# Mutational analysis of a nanobody designed against a YCII-related protein

The target is a YCII-related domain-containing protein from Nocardiaceae.

Target sequence: MFVISSTYTRPLERGETVVTEHLAFLDQCYDAGRFIASGPRHPFTGGLIIARGDDENEVRALMGNDPMVREGVAHYDYLHFHPSRAVHPDLVES

Starting nanobody, numbered sequentially along the chain: QVQLVETGGGLVQPGGSLRLSCTASGFTVGSNFMTWYRQAPGKQRELVAVISNIGGRTNYTDSVRGRFTISRDNTKNMVYLQMNSLKPEDTAVYYCNVLGGKSWGQGTQVTVSS

Predicted complex (target, then binder):
């Protein structure tokens, strides 16, 4: 499982095409069960995504479809972890 | 070089059907989230349909859901849009692209009128 931290490279405005396209990307990933949760970080300098996967190269390839990555308006950092405790038992690895 | 060539547009009566085709080169369709966009006169280009590279999952804007179907043929590097039950409000130039892509083809005109 991955924690993916995004950092905005510039301020984003409501109604930008890249934001609408990013939401379409997120919808597809949620529908496929690849994303567990996501939201803005506080302070509002980026976001955070909790994603399924066990191969960082595969997760990076998936995130390459994100319009924010294509336009260079977000930079993603990846932290791989193995949940040993969770409220929902299906999130536990092993 | 990324190139996208849209075909299959035309004039059709309300309730009619059209099938649009998109030939892509310079990238692999099967490795990307592929999309159809449309732009009506005086309006911004809007997202119509998405097909992901995650199990071929699809999604649509509400105004076309149940009437339009996006599909692809990875061996031909092509994307399609089947448009059924066409309405005058579907009149637009239709474009294919990768989701968030910056390189555009000429598009294909769809006109729905009696």

All structures and effects on binding are computed predictions, not measurements.

## 1. Position 99

In this model, valine in place of Leu99 appears to leave the binder far worse at binding. In the starting design, which remains the template for further mutations, this CDR3 leucine rests against target Glu21, Phe25 and Pro67, and its backbone hydrogen-bonds to target Arg70. The variant has no reliable placement, perhaps because the shorter valine cannot span that patch.

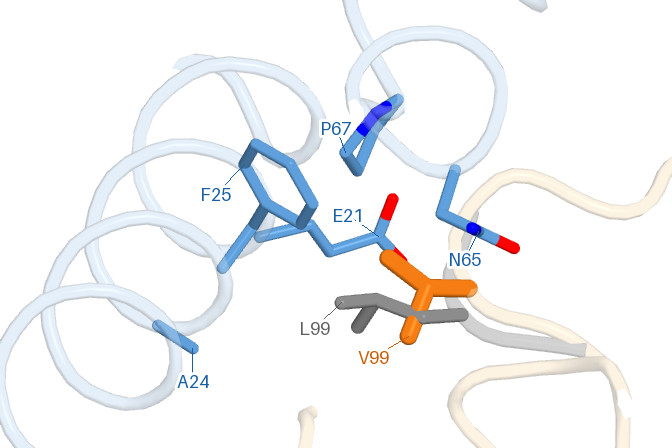
Valine in place of Leu99 near target Glu21, Phe25 and Pro67, with the old side chain gray, the new orange and target residues blue. Each close-up shows one of several predicted models, with close polar atoms joined by dashes; the description keeps to bonds found in a majority of the models.

## 2. Position 100

Leucine in place of Gly100 is predicted to hurt binding severely. The CDR3 glycine only grazes target Glu21, Pro67 and Arg70, yet replacing it leaves the complex unresolved. The loop may need either the empty space or glycine's backbone freedom.

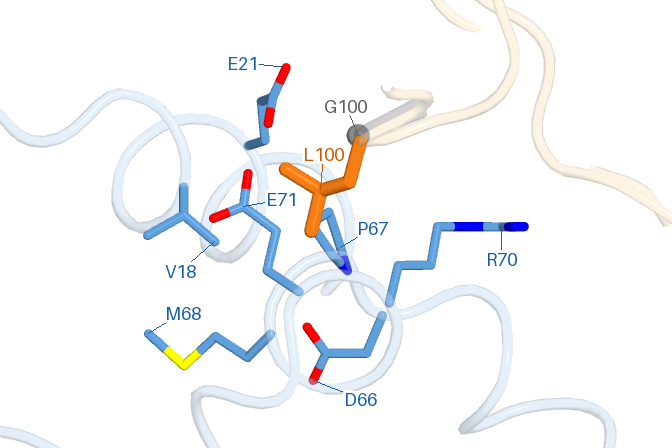
Leucine in place of Gly100, overlaid on the earlier pose, near target Glu21, Pro67 and Arg70.

## 3. Position 33

In terms of predicted binding, valine in place of Phe33 is a large step backward. The CDR1 ring contacts target Phe25, Gln28, Cys29, Leu62 and Asn65, with a backbone hydrogen bond to the last. Valine probably covers too little of this partly hydrophobic surface, and no dependable arrangement emerges.

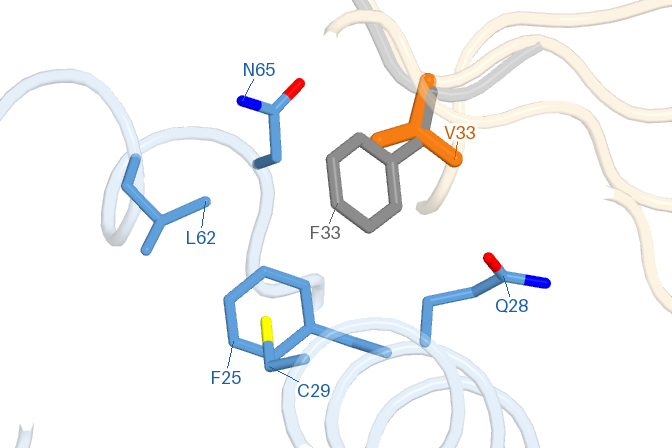
Valine in place of Phe33, overlaid on the earlier pose, near target Phe25, Cys29 and Leu62.

## 4. Position 57

With threonine in place of Arg57, the model predicts tighter binding. The CDR2 arginine lies against target Asp31 and Ala32 and hydrogen-bonds to the Asp31 backbone. Threonine still touches both but bonds to target Gln28 instead, which a short polar side chain may do at less cost in flexibility. This variant becomes the template.

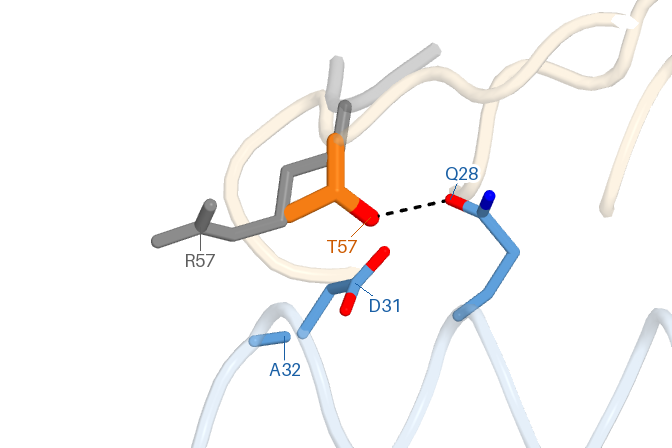
Threonine in place of Arg57, with target Gln28, Asp31 and Ala32.

## 5. Position 102

Arginine in place of Lys102 appears, in the model, to make a better binder. The CDR3 lysine forms a salt bridge with target Glu71; arginine keeps it and adds another to target Glu21. Its broad guanidinium group plausibly suits two neighboring carboxylates, and the mutation is carried forward.

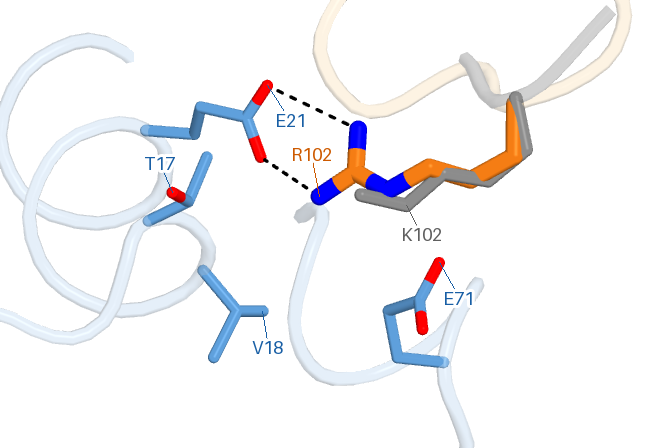
Arginine in place of Lys102, with target Glu21 and Glu71.

## 6. Position 33

Serine in place of Phe33 greatly harms predicted binding. A small hydroxyl-bearing side chain offers little to replace the ring's contact with target Phe25 and Leu62, which may be why the binder finds no settled position.

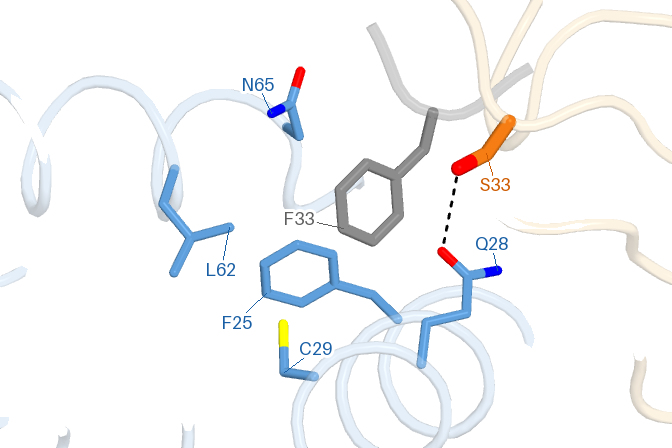
Serine in place of Phe33, with target Phe25, Cys29 and Leu62.

## 7. Positions 32 and 50

Glutamate in place of Asn32, with leucine in place of Val50, is a major predicted setback. The binder sits differently on the target. In CDR1, Asn32's hydrogen bond to target Arg70 gives way to a faint contact with target Asn65; in CDR2, position 50 moves from target Gln28 to Ala32. Either enlargement could cause the shift.

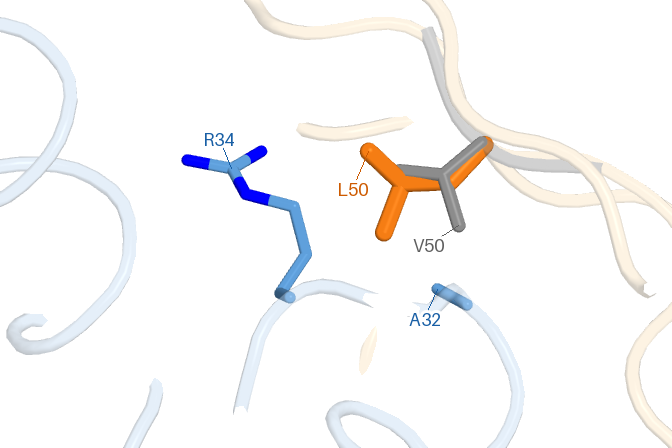
Leucine in place of Val50, with the old binder overlaid on the new pose, near target Ala32 and Arg34.

## 8. Positions 59 and 100

If we introduce glutamine in place of Asn59 and serine in place of Gly100, we see much looser modelled binding. Asn59, in CDR2, only brushes target Asp27 and Gln28, and Gly100 is similarly peripheral, yet the variant's placement is uncertain. The earlier leucine result casts suspicion on position 100, but the two effects cannot be separated.

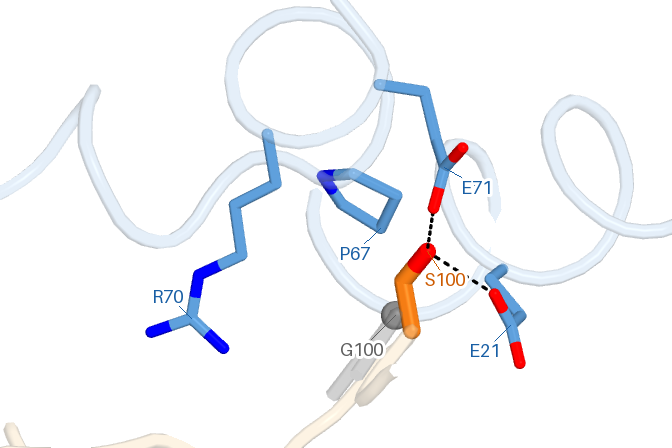
Serine in place of Gly100, with target Glu21, Pro67, Arg70 and Glu71.

## 9. Positions 33 and 57

In this model, alanine in place of Phe33 and isoleucine in place of Thr57 leave a far poorer binder. No credible complex forms. Alanine removes the ring, while isoleucine lacks a hydroxyl to bond with target Gln28. The other Phe33 variants suggest that losing the ring could be enough.

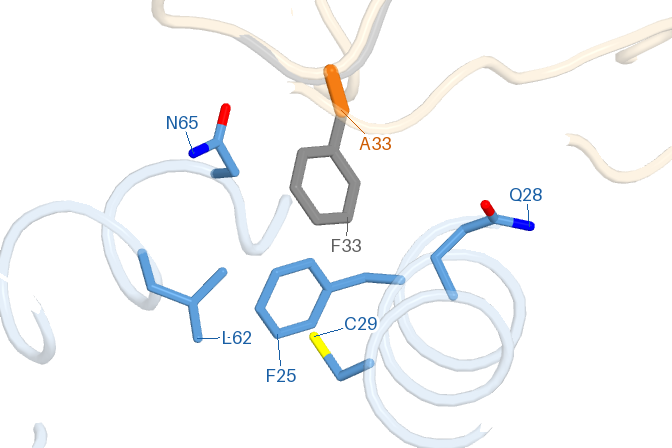
Alanine in place of Phe33, overlaid on the earlier pose, near target Phe25, Cys29 and Leu62.

## 10. Positions 52 and 57

Aspartate in place of Ser52, together with glycine in place of Thr57, is predicted to help binding. In CDR2, Ser52 merely touches target Gln28, whereas aspartate also hydrogen-bonds to it. Gly57 gives up contact with target Asp31 and Ala32 but bonds to Gln28 through its backbone. Engaging this glutamine twice may explain the gain, and both mutations enter the template.

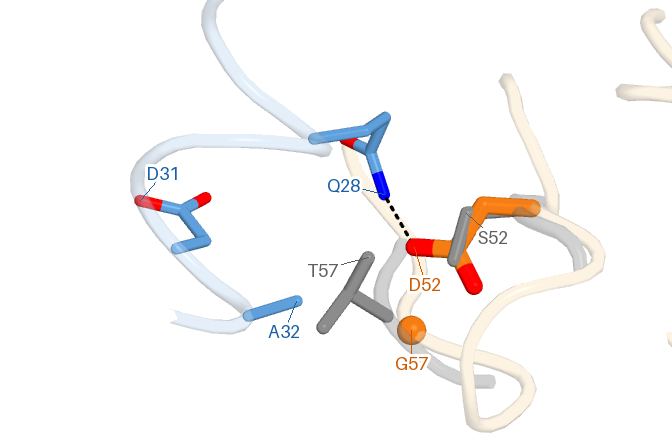
Aspartate in place of Ser52 and glycine in place of Thr57, with target Gln28, Asp31 and Ala32.

## 11. Position 100

For predicted binding, asparagine in place of Gly100 falls far behind the template. It gains hydrogen bonds to target Glu21 and Glu71 and rests on target Pro67. However, binder Arg102 loses its salt bridge to Glu21, and binder Val98 its contact with target Arg70. The added side chain seems to displace interactions worth more than its own.

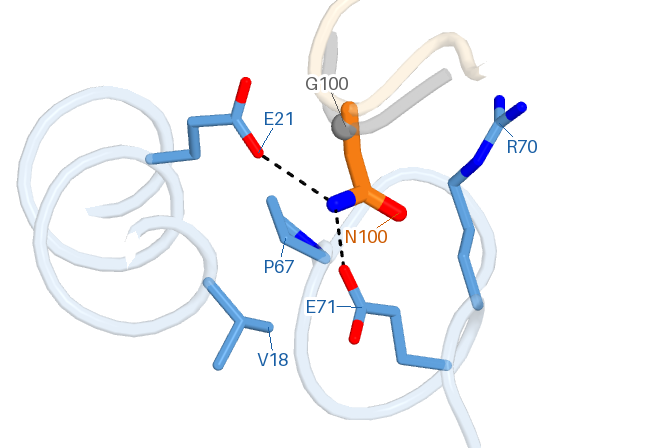
Asparagine in place of Gly100, with target Glu21, Pro67, Arg70 and Glu71.

## 12. Positions 52 and 100

With glutamate in place of Asp52 and valine in place of Gly100, much weaker binding is predicted. The model cannot place the binder with confidence. One mutation lengthens a partner of target Gln28 and the other may crowd CDR3, so either could be responsible.

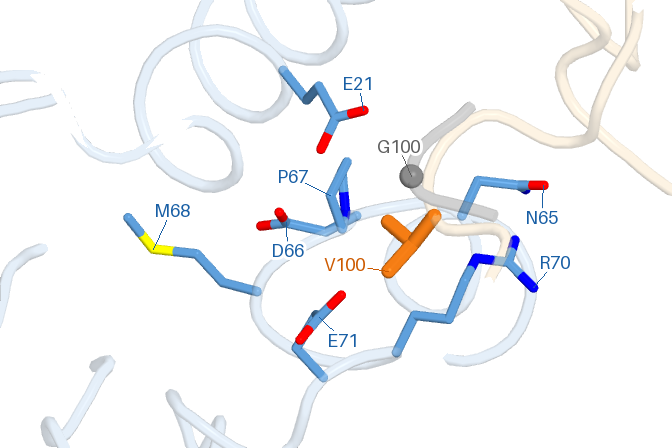
Valine in place of Gly100, overlaid on the earlier pose, near target Glu21, Pro67 and Arg70.

## 13. Positions 52 and 98

Glycine in place of Asp52 and isoleucine in place of Val98 appear to leave the modelled binder far worse off. Only a backbone hydrogen bond now links position 52 to target Gln28, and the CDR3 isoleucine, though larger than valine, scarcely reaches target Arg70. A new hydrogen bond from binder Asn59 to target Asp31 evidently does not compensate, and neither mutation can be singled out.

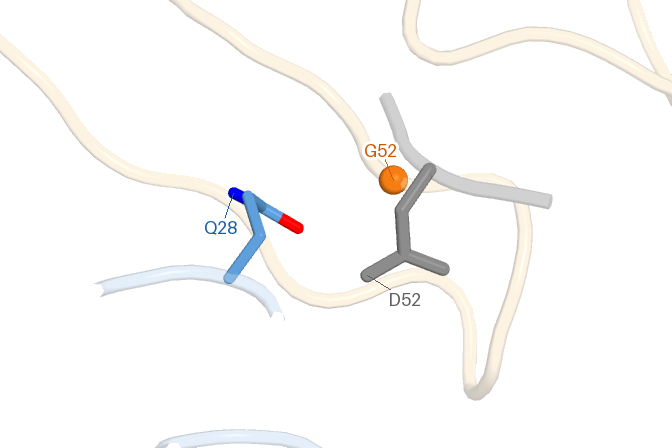
Glycine in place of Asp52, with target Gln28.

## 14. Position 99

Glutamate in place of Leu99 sharply reduces predicted binding. The template's leucine lies against target Glu21, Ala24, Phe25 and Pro67. A carboxylate would put negative charge on a largely nonpolar patch beside another acid, a likely reason that no well-defined complex appears.

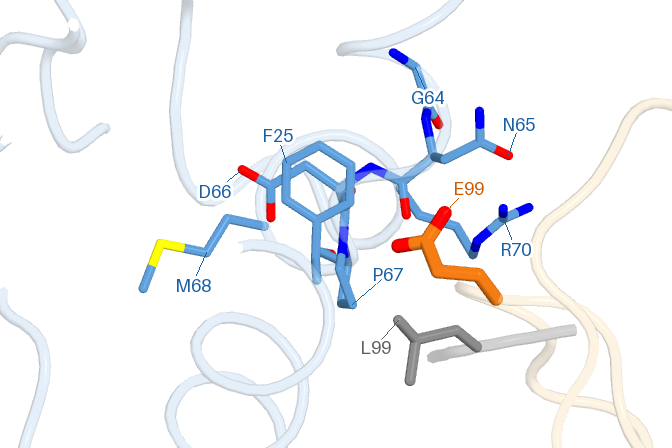
Glutamate in place of Leu99, overlaid on the earlier pose, near target Phe25, Pro67 and Arg70.

## 15. Positions 33 and 50

Leucine in place of both Phe33 and Val50 is a large step down in modelled binding. The original residues both touch target Gln28, and the variant has no trustworthy orientation. Hydrophobicity is preserved, so shape probably matters, though it is unclear at which position.

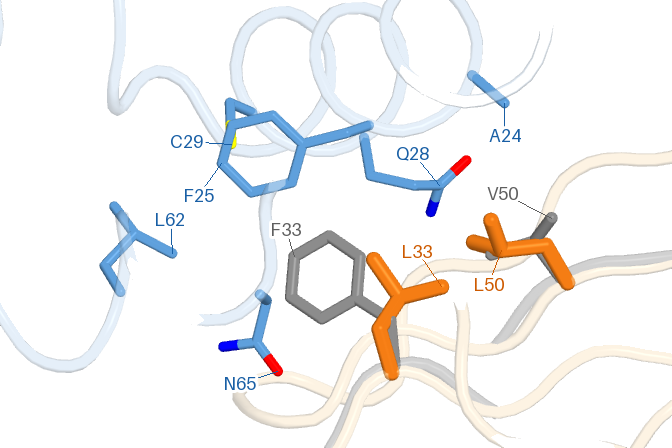
Leucine in place of Phe33 and Val50, overlaid on the earlier pose, near target Phe25, Gln28 and Leu62.

## 16. Position 54

If we introduce histidine in place of Ile54, predicted binding loosens greatly. The CDR2 isoleucine nestles against target Cys29, Ala32, Arg34 and Leu62, whereas histidine makes no lasting contact. Binder Asp52 also loses its bond to target Gln28, and binder Leu99 its contact with target Ala24. A flat, polar ring seems ill suited to this mostly aliphatic site.

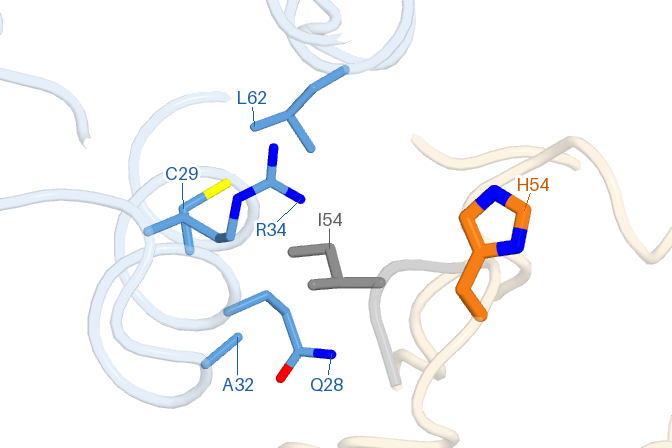
Histidine in place of Ile54, with target Cys29, Ala32, Arg34 and Leu62.

## 17. Position 33

In this model, methionine in place of Phe33 leaves the binder much worse at binding. It retains contact with target Phe25, Gln28 and Asn65, including the backbone hydrogen bond, but misses target Leu62. So small a difference hardly explains the drop; the ring's rigidity and broad face may also count.

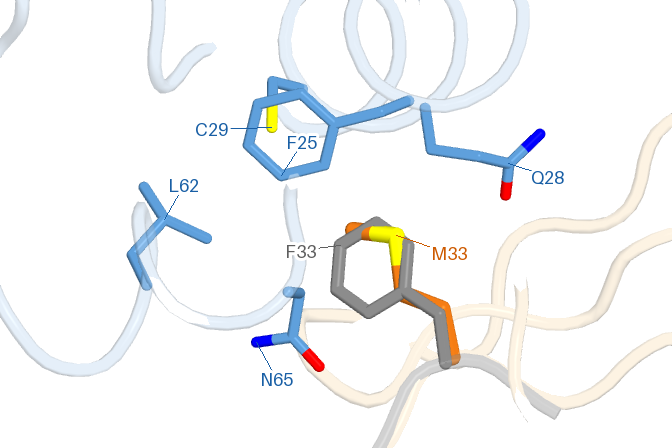
Methionine in place of Phe33, with target Phe25, Gln28, Leu62 and Asn65.

## 18. Position 52

Serine in place of Asp52 is predicted to hurt binding. This reversion still touches target Gln28, but the hydrogen bonds to it from binder positions 52 and 57 both disappear, as does binder Leu99's contact with target Ala24. Aspartate thus contributes in its own right when Gly57 is present, perhaps by steadying the loop.

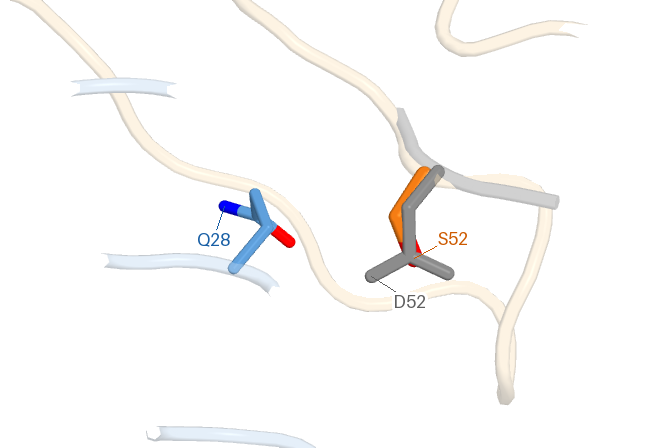
Serine in place of Asp52, with target Gln28.

## 19. Position 52

In terms of predicted binding, glutamate in place of Asp52 is a substantial loss. The charge is unchanged, yet no convincing complex results. The extra methylene probably carries the carboxylate beyond the position from which aspartate bonds to target Gln28.

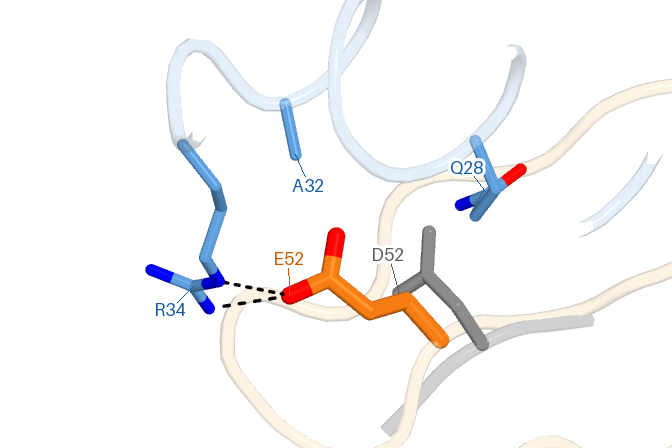
Glutamate in place of Asp52, with target Gln28, Ala32 and Arg34.

## What the predictions favor

The best design is variant 10, with aspartate in place of Ser52, glycine in place of Arg57 and arginine in place of Lys102. It is predicted to bind far better than the starting nanobody, through a confidently modelled interface.

Final sequence: QVQLVETGGGLVQPGGSLRLSCTASGFTVGSNFMTWYRQAPGKQRELVAVIDNIGGGTNYTDSVRGRFTISRDNTKNMVYLQMNSLKPEDTAVYYCNVLGGRSWGQGTQVTVSS

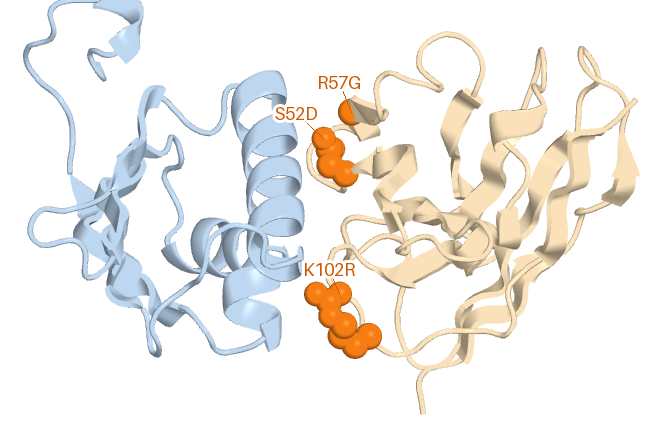
The final complex, with the target pale blue, the binder pale orange and side chains that differ from the start as orange spheres.

On this largely helical surface, the predictions favor three well-fitted hydrophobic binder residues: aromatic Phe33 against target Phe25 and Leu62, aliphatic Ile54 against target Cys29, Ala32 and Leu62, and Leu99 against target Ala24, Phe25 and Pro67.

Around them, target Gln28 is best served by the short carboxylate of Asp52 and the backbone of Gly57, while target Glu21 and Glu71 favor arginine at binder position 102. The binder's framework Tyr37 also hydrogen-bonds to target Glu21, and its Val50 and Val98 contact target Gln28 and Arg70 respectively, although none of these three is tested alone.

The predictions argue against replacing the ring at binder position 33, putting histidine at 54, shortening or charging 99, and lengthening or shrinking Asp52. They also favor keeping glycine at 100, where even a side chain that makes new hydrogen bonds comes at the expense of its neighbors' contacts.